User: Which surface of the Bacteroidota monooxygenase ycnE does this antibody Fv cover?

Target: MKVYLTAILKAVPAHREEVLALLLEMVEASRKEEVCIQYDLHQVNSDENQFIFYEIWEDQAGLDAHNQQPYIVAFGKVAGEKLQETPQIIAMNKIA

Starting Fv: VH: EVQLVQSGAEVKKPGESLKISCKGSGYSFVGYTIGWVRQMPGKGLEWMGLIFLGDSDTEYSPSFQGQVTISADKSITTAYLQWSSLKASDTAMYYCARIDLFFFGRIESWGQGTLVTVSS VL: DIVMTQTPLSSPVTLGQPASISCRSSQSRRGSNGLYSLSWLQQRPGQPPRLLIYEASKRLSGVPDRFSGSGAGTDFTLKISRVEAEDVGVYYCMQSDNFLYTFGGGTKVEIK

A model of the two together, with the target as the first chain:
Amino acid sequence: MKVYLTAILKAVPAHREEVLALLLEMVEASRKEEVCIQYDLHQVNSDENQFIFYEIWEDQAGLDAHNQQPYIVAFGKVAGEKLQETPQIIAMNKIA
Amino acid sequence: EVQLVQSGAEVKKPGESLKISCKGSGYSFVGYTIGWVRQMPGKGLEWMGLIFLGDSDTEYSPSFQGQVTISADKSITTAYLQWSSLKASDTAMYYCARIDLFFFGRIESWGQGTLVTVSS
Amino acid sequence: DIVMTQTPLSSPVTLGQPASISCRSSQSRRGSNGLYSLSWLQQRPGQPPRLLIYEASKRLSGVPDRFSGSGAGTDFTLKISRVEAEDVGVYYCMQSDNFLYTFGGGTKVEIK
């Protein structure tokens, strides 16, 4: 069963460019995972510090494997200082 | 939902080795980090250290650096706490806890505890 | 190392009355994101600890609204507006700094 989710990240303004660079590296690495169907990064027009991922994974096991990747762990280790708050993760069902 | 299940109580003699386990049943979006906490009889909580399951990196409290080894086998979602040579002062309840990788003040799940008794 | 000092050590309380627990840190731990990494844990008799409050004042989902946290700098307070029998236990403040956690000595709440 495919997994659809949106992840919302709000960078500390002083760290925005550093966060963006890390997120771009994550996009490149994540798209190489065989279980990754889609992994798109967006910046919010009304708040340049907010970034939104739209993600599609082959199944829950694939998403779980992604969450254990070294580059995800590496980002997590610095996120507490570079994000304004805990990322918001929104799991979704595809309707159309 | 993550549940943490710890290995059973242990009764040991000084000088013996011991390895206790903490098994998780699932993963969060942001990775899985397991911490260990000691509670000596009648005492408060003491932070021992943690392991990041994704890359096996560890961080120890200064008081416990070199005193214990924290390790993991992520293929079975299990973390371990190990002593090479137990002391009577190691008698305590040991808890594992899941730490949100992105949110350091938030420990969402705790194991049931493993009582370790070390006596001659 | 940070020293976390809790007062009182014991807080006997009549059912339905308020309880207040203080935690003082030897150093302020405000992160670069402006958040305090101060948490409150509850340990009921014979049970593992559980998280009540994080970031000084944020209540974890499922924690009753009679629990509230406040404070800034080095001084933090946990309040229970109306103590119930199930609130008996030991309460710990906890502060984290880059994966290093420090606990207060604990405050025992009991019904008198």

Reply: It covers a largely helical stretch from Gln60 to Glu81, plus the following loop and nearby strand residues. The structures and binding outcomes discussed here all come from computational prediction, not measurement.

HC and LC mark the antibody's heavy and light chains, and residues without a chain label belong to the target. Numbering is sequential along each chain. Each design is compared with the parent, meaning the best design so far.

User: What does HC Val30Thr do?

Reply: It is predicted to be beneficial and becomes the parent. In CDR-H1, valine only grazes Asn67, whereas threonine rests against Ile89. Elsewhere, HC Gly54 gains a backbone hydrogen bond to Gln68, and LC Phe99 leaves Lys77. A similarly sized but more polar side chain may suit this spot.

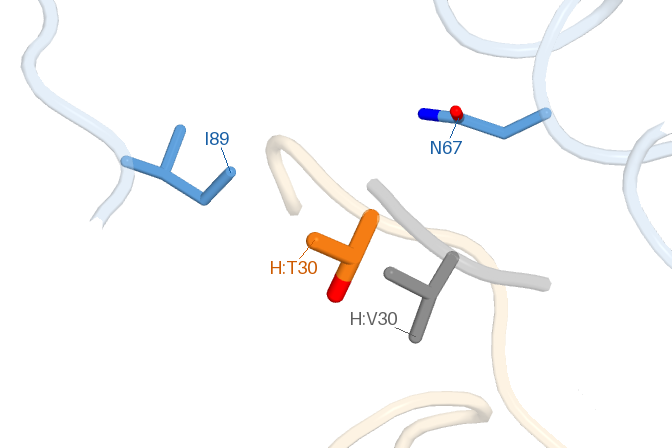
HC Val30Thr, with the old side chain gray, the new one orange, and target Asn67 and Ile89 blue. Here and below, any dashes link polar atoms that lie close in one sampled model; the discussion ignores those that don't recur across predictions.

User: And HC Ser28Ile?

Reply: The calculation disfavors it. This CDR-H1 position trades its backbone hydrogen bond to Gln60 for one to Asn67 and leans on Asp64. The HC Thr30 contact with Ile89 and the HC Gly54 bond to Gln68 disappear, suggesting that the larger, nonpolar residue unsettles the loops.

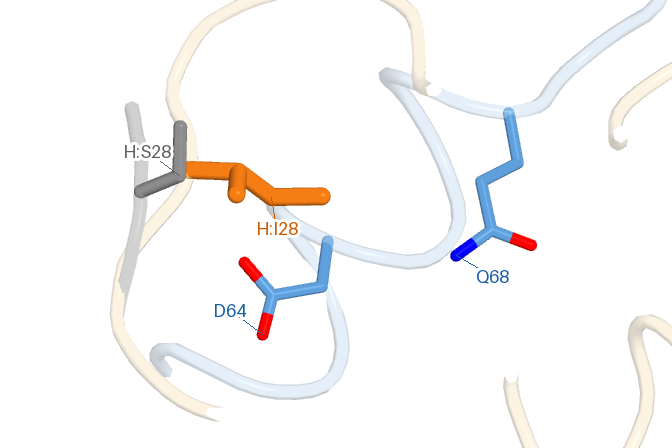
HC Ser28Ile beside target Asp64 and Gln68.

User: What about HC Asp55Ile, in CDR-H2?

Reply: Predicted affinity falls sharply. Aspartate's salt bridge with Lys77 gives way to nonpolar contacts with Pro70 and Val73. The antibody also shifts on the target, and HC Tyr27 and HC Ser28 lose hold of Gln60. Either the missing charge or the new branched bulk could be responsible.

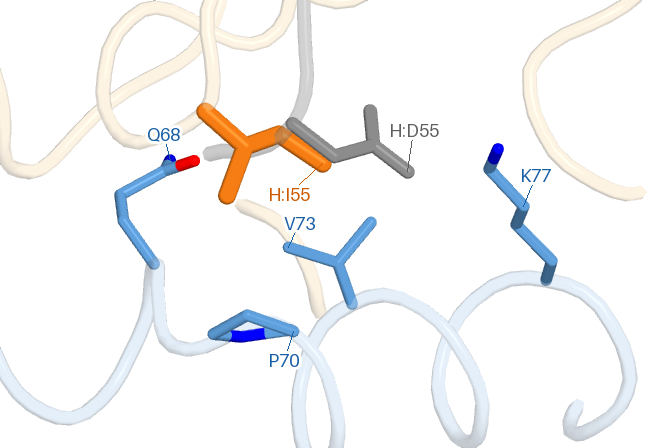
HC Asp55Ile with target Gln68, Pro70, Val73 and Lys77.

User: How does HC Ser28Thr fare?

Reply: Predicted binding is essentially unchanged, so serine stays. Threonine keeps the backbone hydrogen bond to Gln60, while LC Phe99 regains Lys77 and HC Phe29 loses Val3. Set against isoleucine, this suggests that a small polar residue fits here.

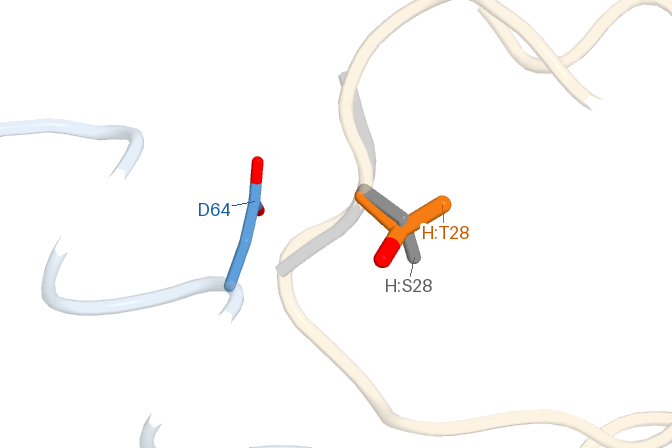
HC Ser28Thr near target Asp64.

User: What happens with HC Phe29Leu + HC Gly31Pro?

Reply: The pair outperforms the parent in silico and is carried forward. Leucine keeps phenylalanine's contacts with Ile89 and Ala91 and its backbone hydrogen bond to Asn67, but meets Leu5 instead of Val3. Proline settles against Asn67 and Ile72, where glycine only brushes Asn67, and may also stiffen CDR-H1. Farther off, HC Phe104 gains Leu83 and LC Phe99 gains Lys77, while HC Leu101 loses Ile72. Neither mutation can be credited alone.

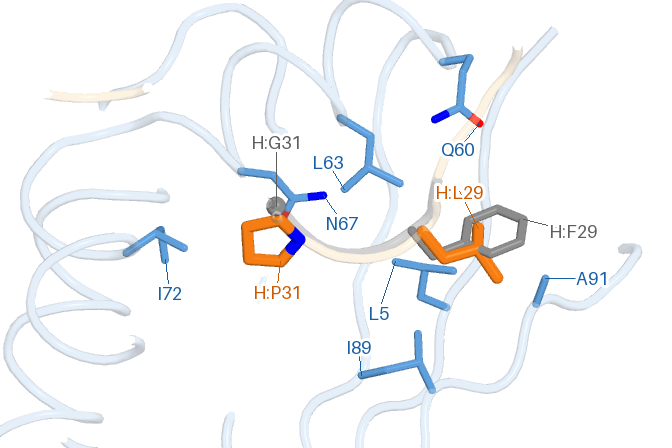
HC Phe29Leu + HC Gly31Pro among target Leu5, Asn67, Ile72, Ile89 and Ala91.

User: And HC Ser28Tyr + HC Pro31Leu?

Reply: This design is strongly disfavored by the calculation. Tyrosine keeps the backbone bond to Gln60 and adds Asp64, while leucine extends proline's contacts to Gln68 and Val73. HC Leu29, however, loses Leu5. Touching more of the target need not mean fitting it better: crowding or lost rigidity could be the cost, though the two mutations' effects cannot be separated.

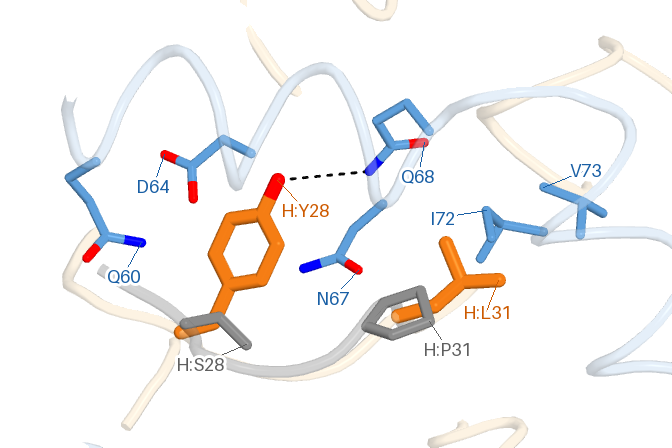
HC Ser28Tyr + HC Pro31Leu with target Gln60, Asp64, Asn67, Gln68, Ile72 and Val73.

User: What does HC Phe103Lys do in CDR-H3?

Reply: Predicted affinity rises, making this the new parent. Phenylalanine lies against Thr86, which lysine hardly reaches. Meanwhile, HC Tyr27 picks up Asp64 and HC Phe102 picks up Ile72. Lysine forms no salt bridge with the target, so the benefit may be indirect.

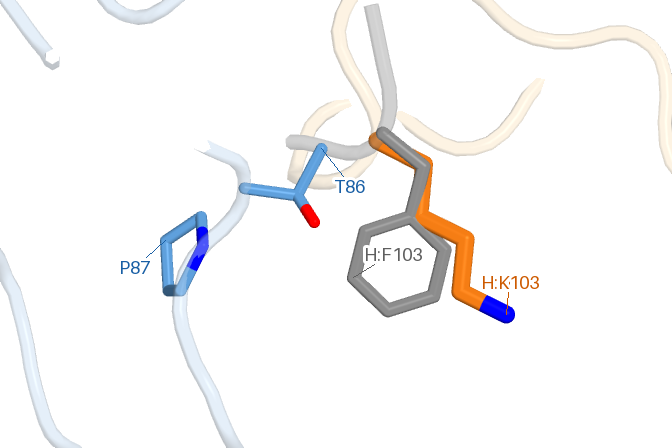
HC Phe103Lys near target Thr86 and Pro87.

User: How about HC Leu29Ile + HC Phe52His?

Reply: Together they are predicted to be neutral, and the parent stands. Isoleucine retains Ile89 and the backbone bond to Asn67, exchanging Ala91 for Leu5 and Leu63. In CDR-H2, histidine sits against Val73 and Lys77 just as phenylalanine does. Keeping an aliphatic residue at one site and a flat ring at the other plausibly preserves the fit.

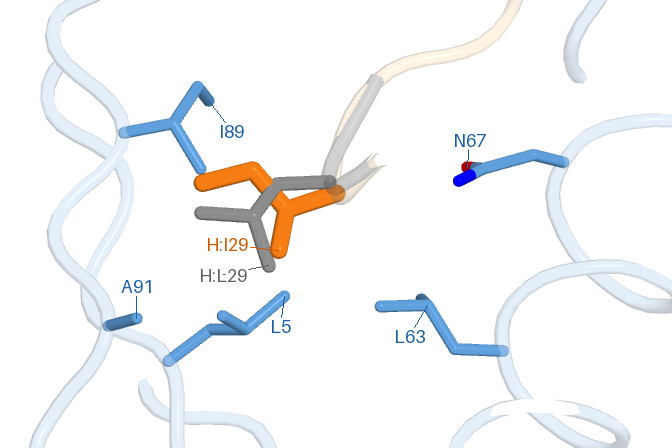
HC Leu29Ile among target Leu5, Leu63, Asn67, Ile89 and Ala91.

User: And HC Lys103Ser?

Reply: It underperforms in silico. Both residues merely skim Thr86. HC Phe102 exchanges Ile72 for Ala79, and HC Leu101 gains Gly76. These contacts do not clearly explain the result, but lysine's advantage seems to involve more than removing an aromatic ring.

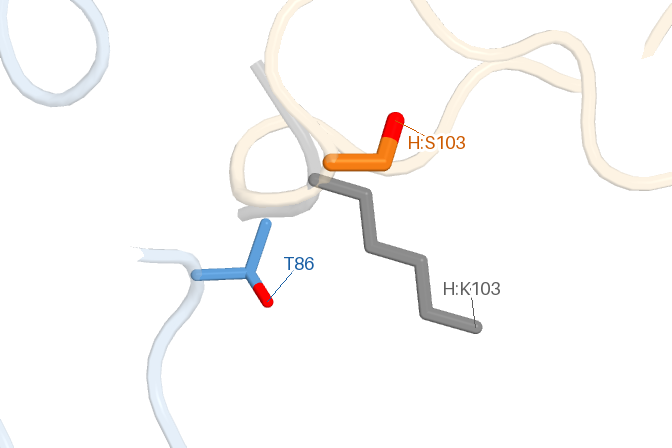
HC Lys103Ser beside target Thr86.

User: What comes of HC Leu29Ile + LC Phe99Ser?

Reply: Predicted binding is reduced. Isoleucine again meets Leu5, Leu63 and Ile89. In CDR-L3, phenylalanine's contact with Lys77 goes, and serine finds no lasting replacement. HC Tyr27 also loses Asp64, and HC Phe102 loses Ile72. Since HC Leu29Ile is tolerated in the earlier pair, the missing LC ring is the likelier cause, although no design isolates it.

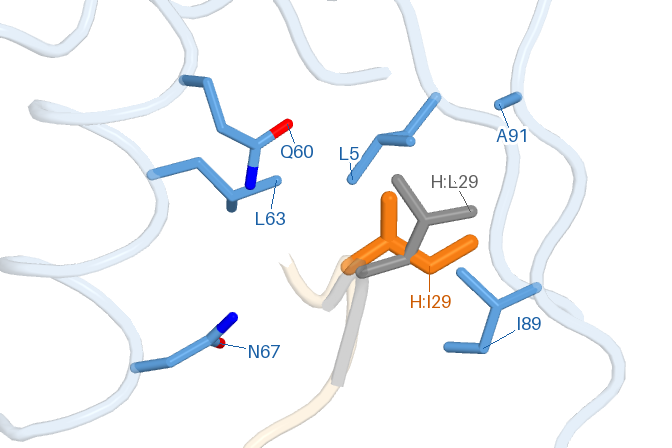
HC Leu29Ile with target Leu5, Gln60, Leu63, Asn67, Ile89 and Ala91.

User: What about HC Asp55Asn?

Reply: Predicted affinity holds about level, and aspartate stays. The salt bridge to Lys77 vanishes, asparagine makes no stable target contact, and HC Tyr27 loses Asp64. That bridge therefore looks dispensable, and isoleucine's large penalty here more probably reflects its nonpolar, branched shape and the accompanying shift of the antibody.

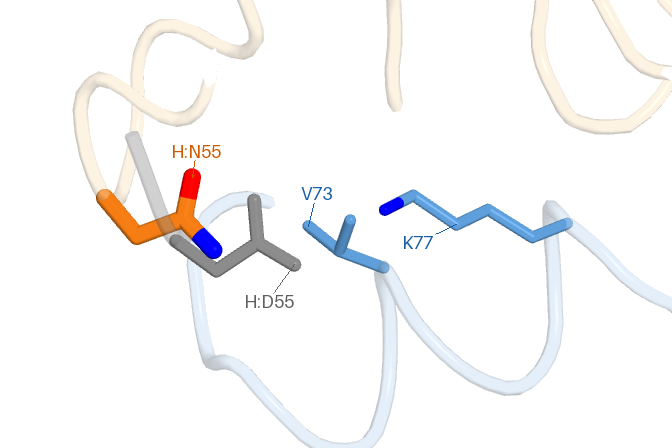
HC Asp55Asn near target Val73 and Lys77.

User: How does HC Gly54Ala compare?

Reply: The calculation has no real preference, so glycine remains. Alanine turns glancing CDR-H2 contacts with Gln68 and Val73 into closer packing, and HC Leu101 gains Gly76. There appears to be room for a methyl group, but little reward for it.

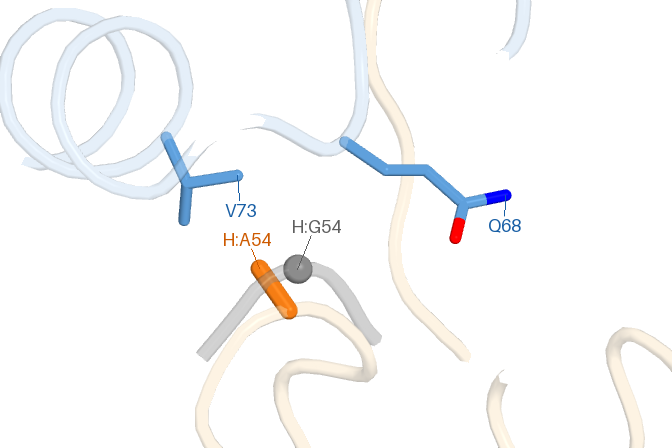
HC Gly54Ala beside target Gln68 and Val73.

User: And HC Thr30Leu?

Reply: It is predicted to be deleterious. Leucine contacts Ile89 as threonine does, but HC Tyr27 loses Asp64, HC Phe102 swaps Ile72 for Ala79, and HC Leu101 gains Gly76. With both valine and leucine trailing threonine, the hydroxyl may matter, even without an evident hydrogen bond to the target.

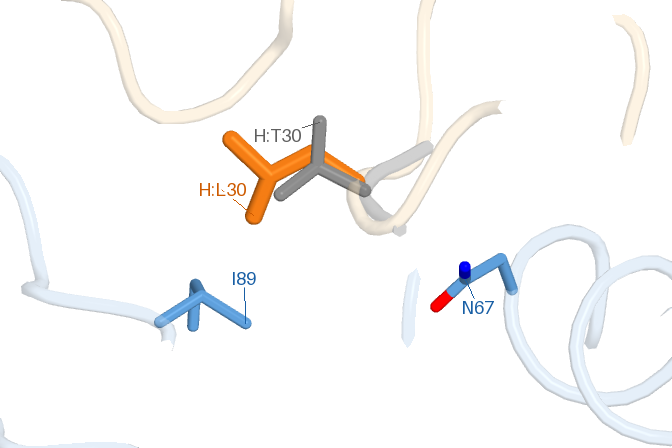
HC Thr30Leu with target Asn67 and Ile89.

User: What happens with HC Tyr27Arg + HC Thr33Ala?

Reply: Predicted binding is improved, and both CDR-H1 mutations join the parent. Arginine keeps tyrosine's contact with Gln60 but not Asp64, while neither residue at HC position 33 engages the target consistently. HC Leu101 gains Gly76 and HC Phe102 loses Ile72. The contacts leave the improvement unexplained, and either mutation could contribute.

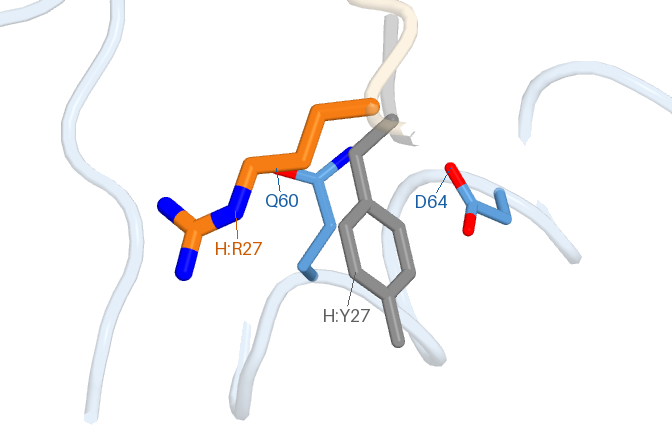
HC Tyr27Arg near target Gln60 and Asp64.

User: What does LC Leu35Thr do?

Reply: It is predicted to be neutral and is not kept. In CDR-L1, leucine lightly touches Gln84 and Glu85, and threonine only Gln84. HC Arg27 gains a hydrogen bond to Gln60. This LC position seems too peripheral for the swap to matter much.

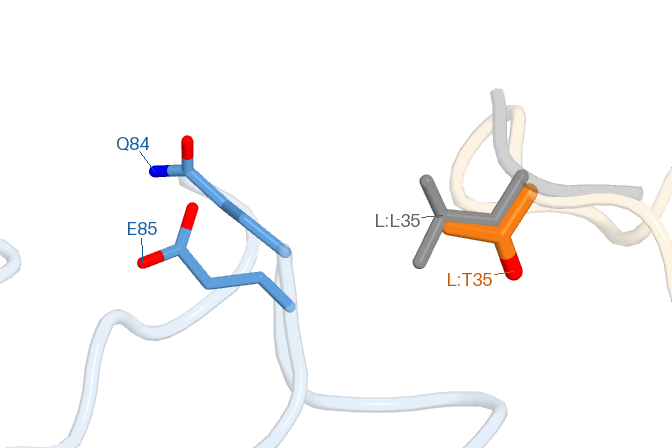
LC Leu35Thr beside target Gln84 and Glu85.

User: Which design ranks highest overall?

Reply: The one carrying HC Tyr27Arg + HC Phe29Leu + HC Val30Thr + HC Gly31Pro + HC Thr33Ala + HC Phe103Lys, with LC unchanged. It far outperforms the starting Fv in silico, and its interface is predicted with confidence.

Its sequence: VH: EVQLVQSGAEVKKPGESLKISCKGSGRSLTPYAIGWVRQMPGKGLEWMGLIFLGDSDTEYSPSFQGQVTISADKSITTAYLQWSSLKASDTAMYYCARIDLFKFGRIESWGQGTLVTVSS VL: DIVMTQTPLSSPVTLGQPASISCRSSQSRRGSNGLYSLSWLQQRPGQPPRLLIYEASKRLSGVPDRFSGSGAGTDFTLKISRVEAEDVGVYYCMQSDNFLYTFGGGTKVEIK

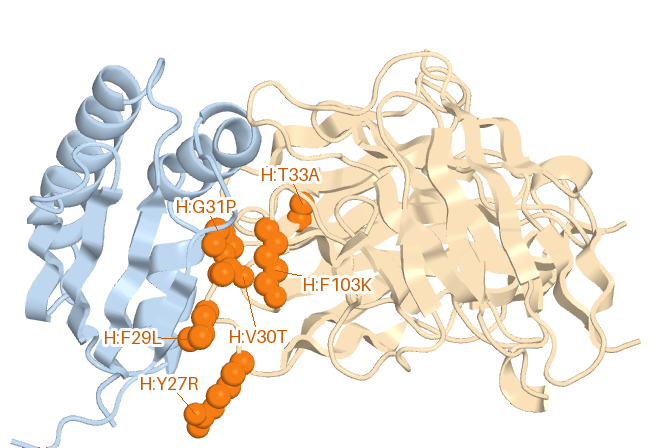
The whole final complex, with the target pale blue, the antibody pale orange, and side chains that differ from the start as orange spheres.

User: So what does this target want from a binder?

Reply: In CDR-H1, the predictions favor backbone hydrogen bonds to Gln60 and Asn67, small polar residues at HC 28 and HC 30, and an aliphatic HC 29 against Ile89 paired with HC Pro31 against Asn67 and Ile72. They also favor HC Lys103 and the pairing of HC Arg27 with HC Ala33, for less clear reasons.

In the best model, Lys77 is surrounded by the rings of HC Phe52 and LC Phe99 and the charges of HC Asp55 and HC Asp57, though asparagine serves about as well at HC 55. Hydrophobic HC Leu101, HC Phe102 and HC Phe104 cover the surface from Val73 to Thr86, and LC Asn33 hydrogen bonds to the backbone of Gly80 and Leu83; no design varies these four.

The predictions argue against large nonpolar residues at HC 28, HC 30 or HC 55, and against serine at HC 103. On the weaker evidence of paired mutations, they also favor keeping HC Pro31 and the ring of LC Phe99.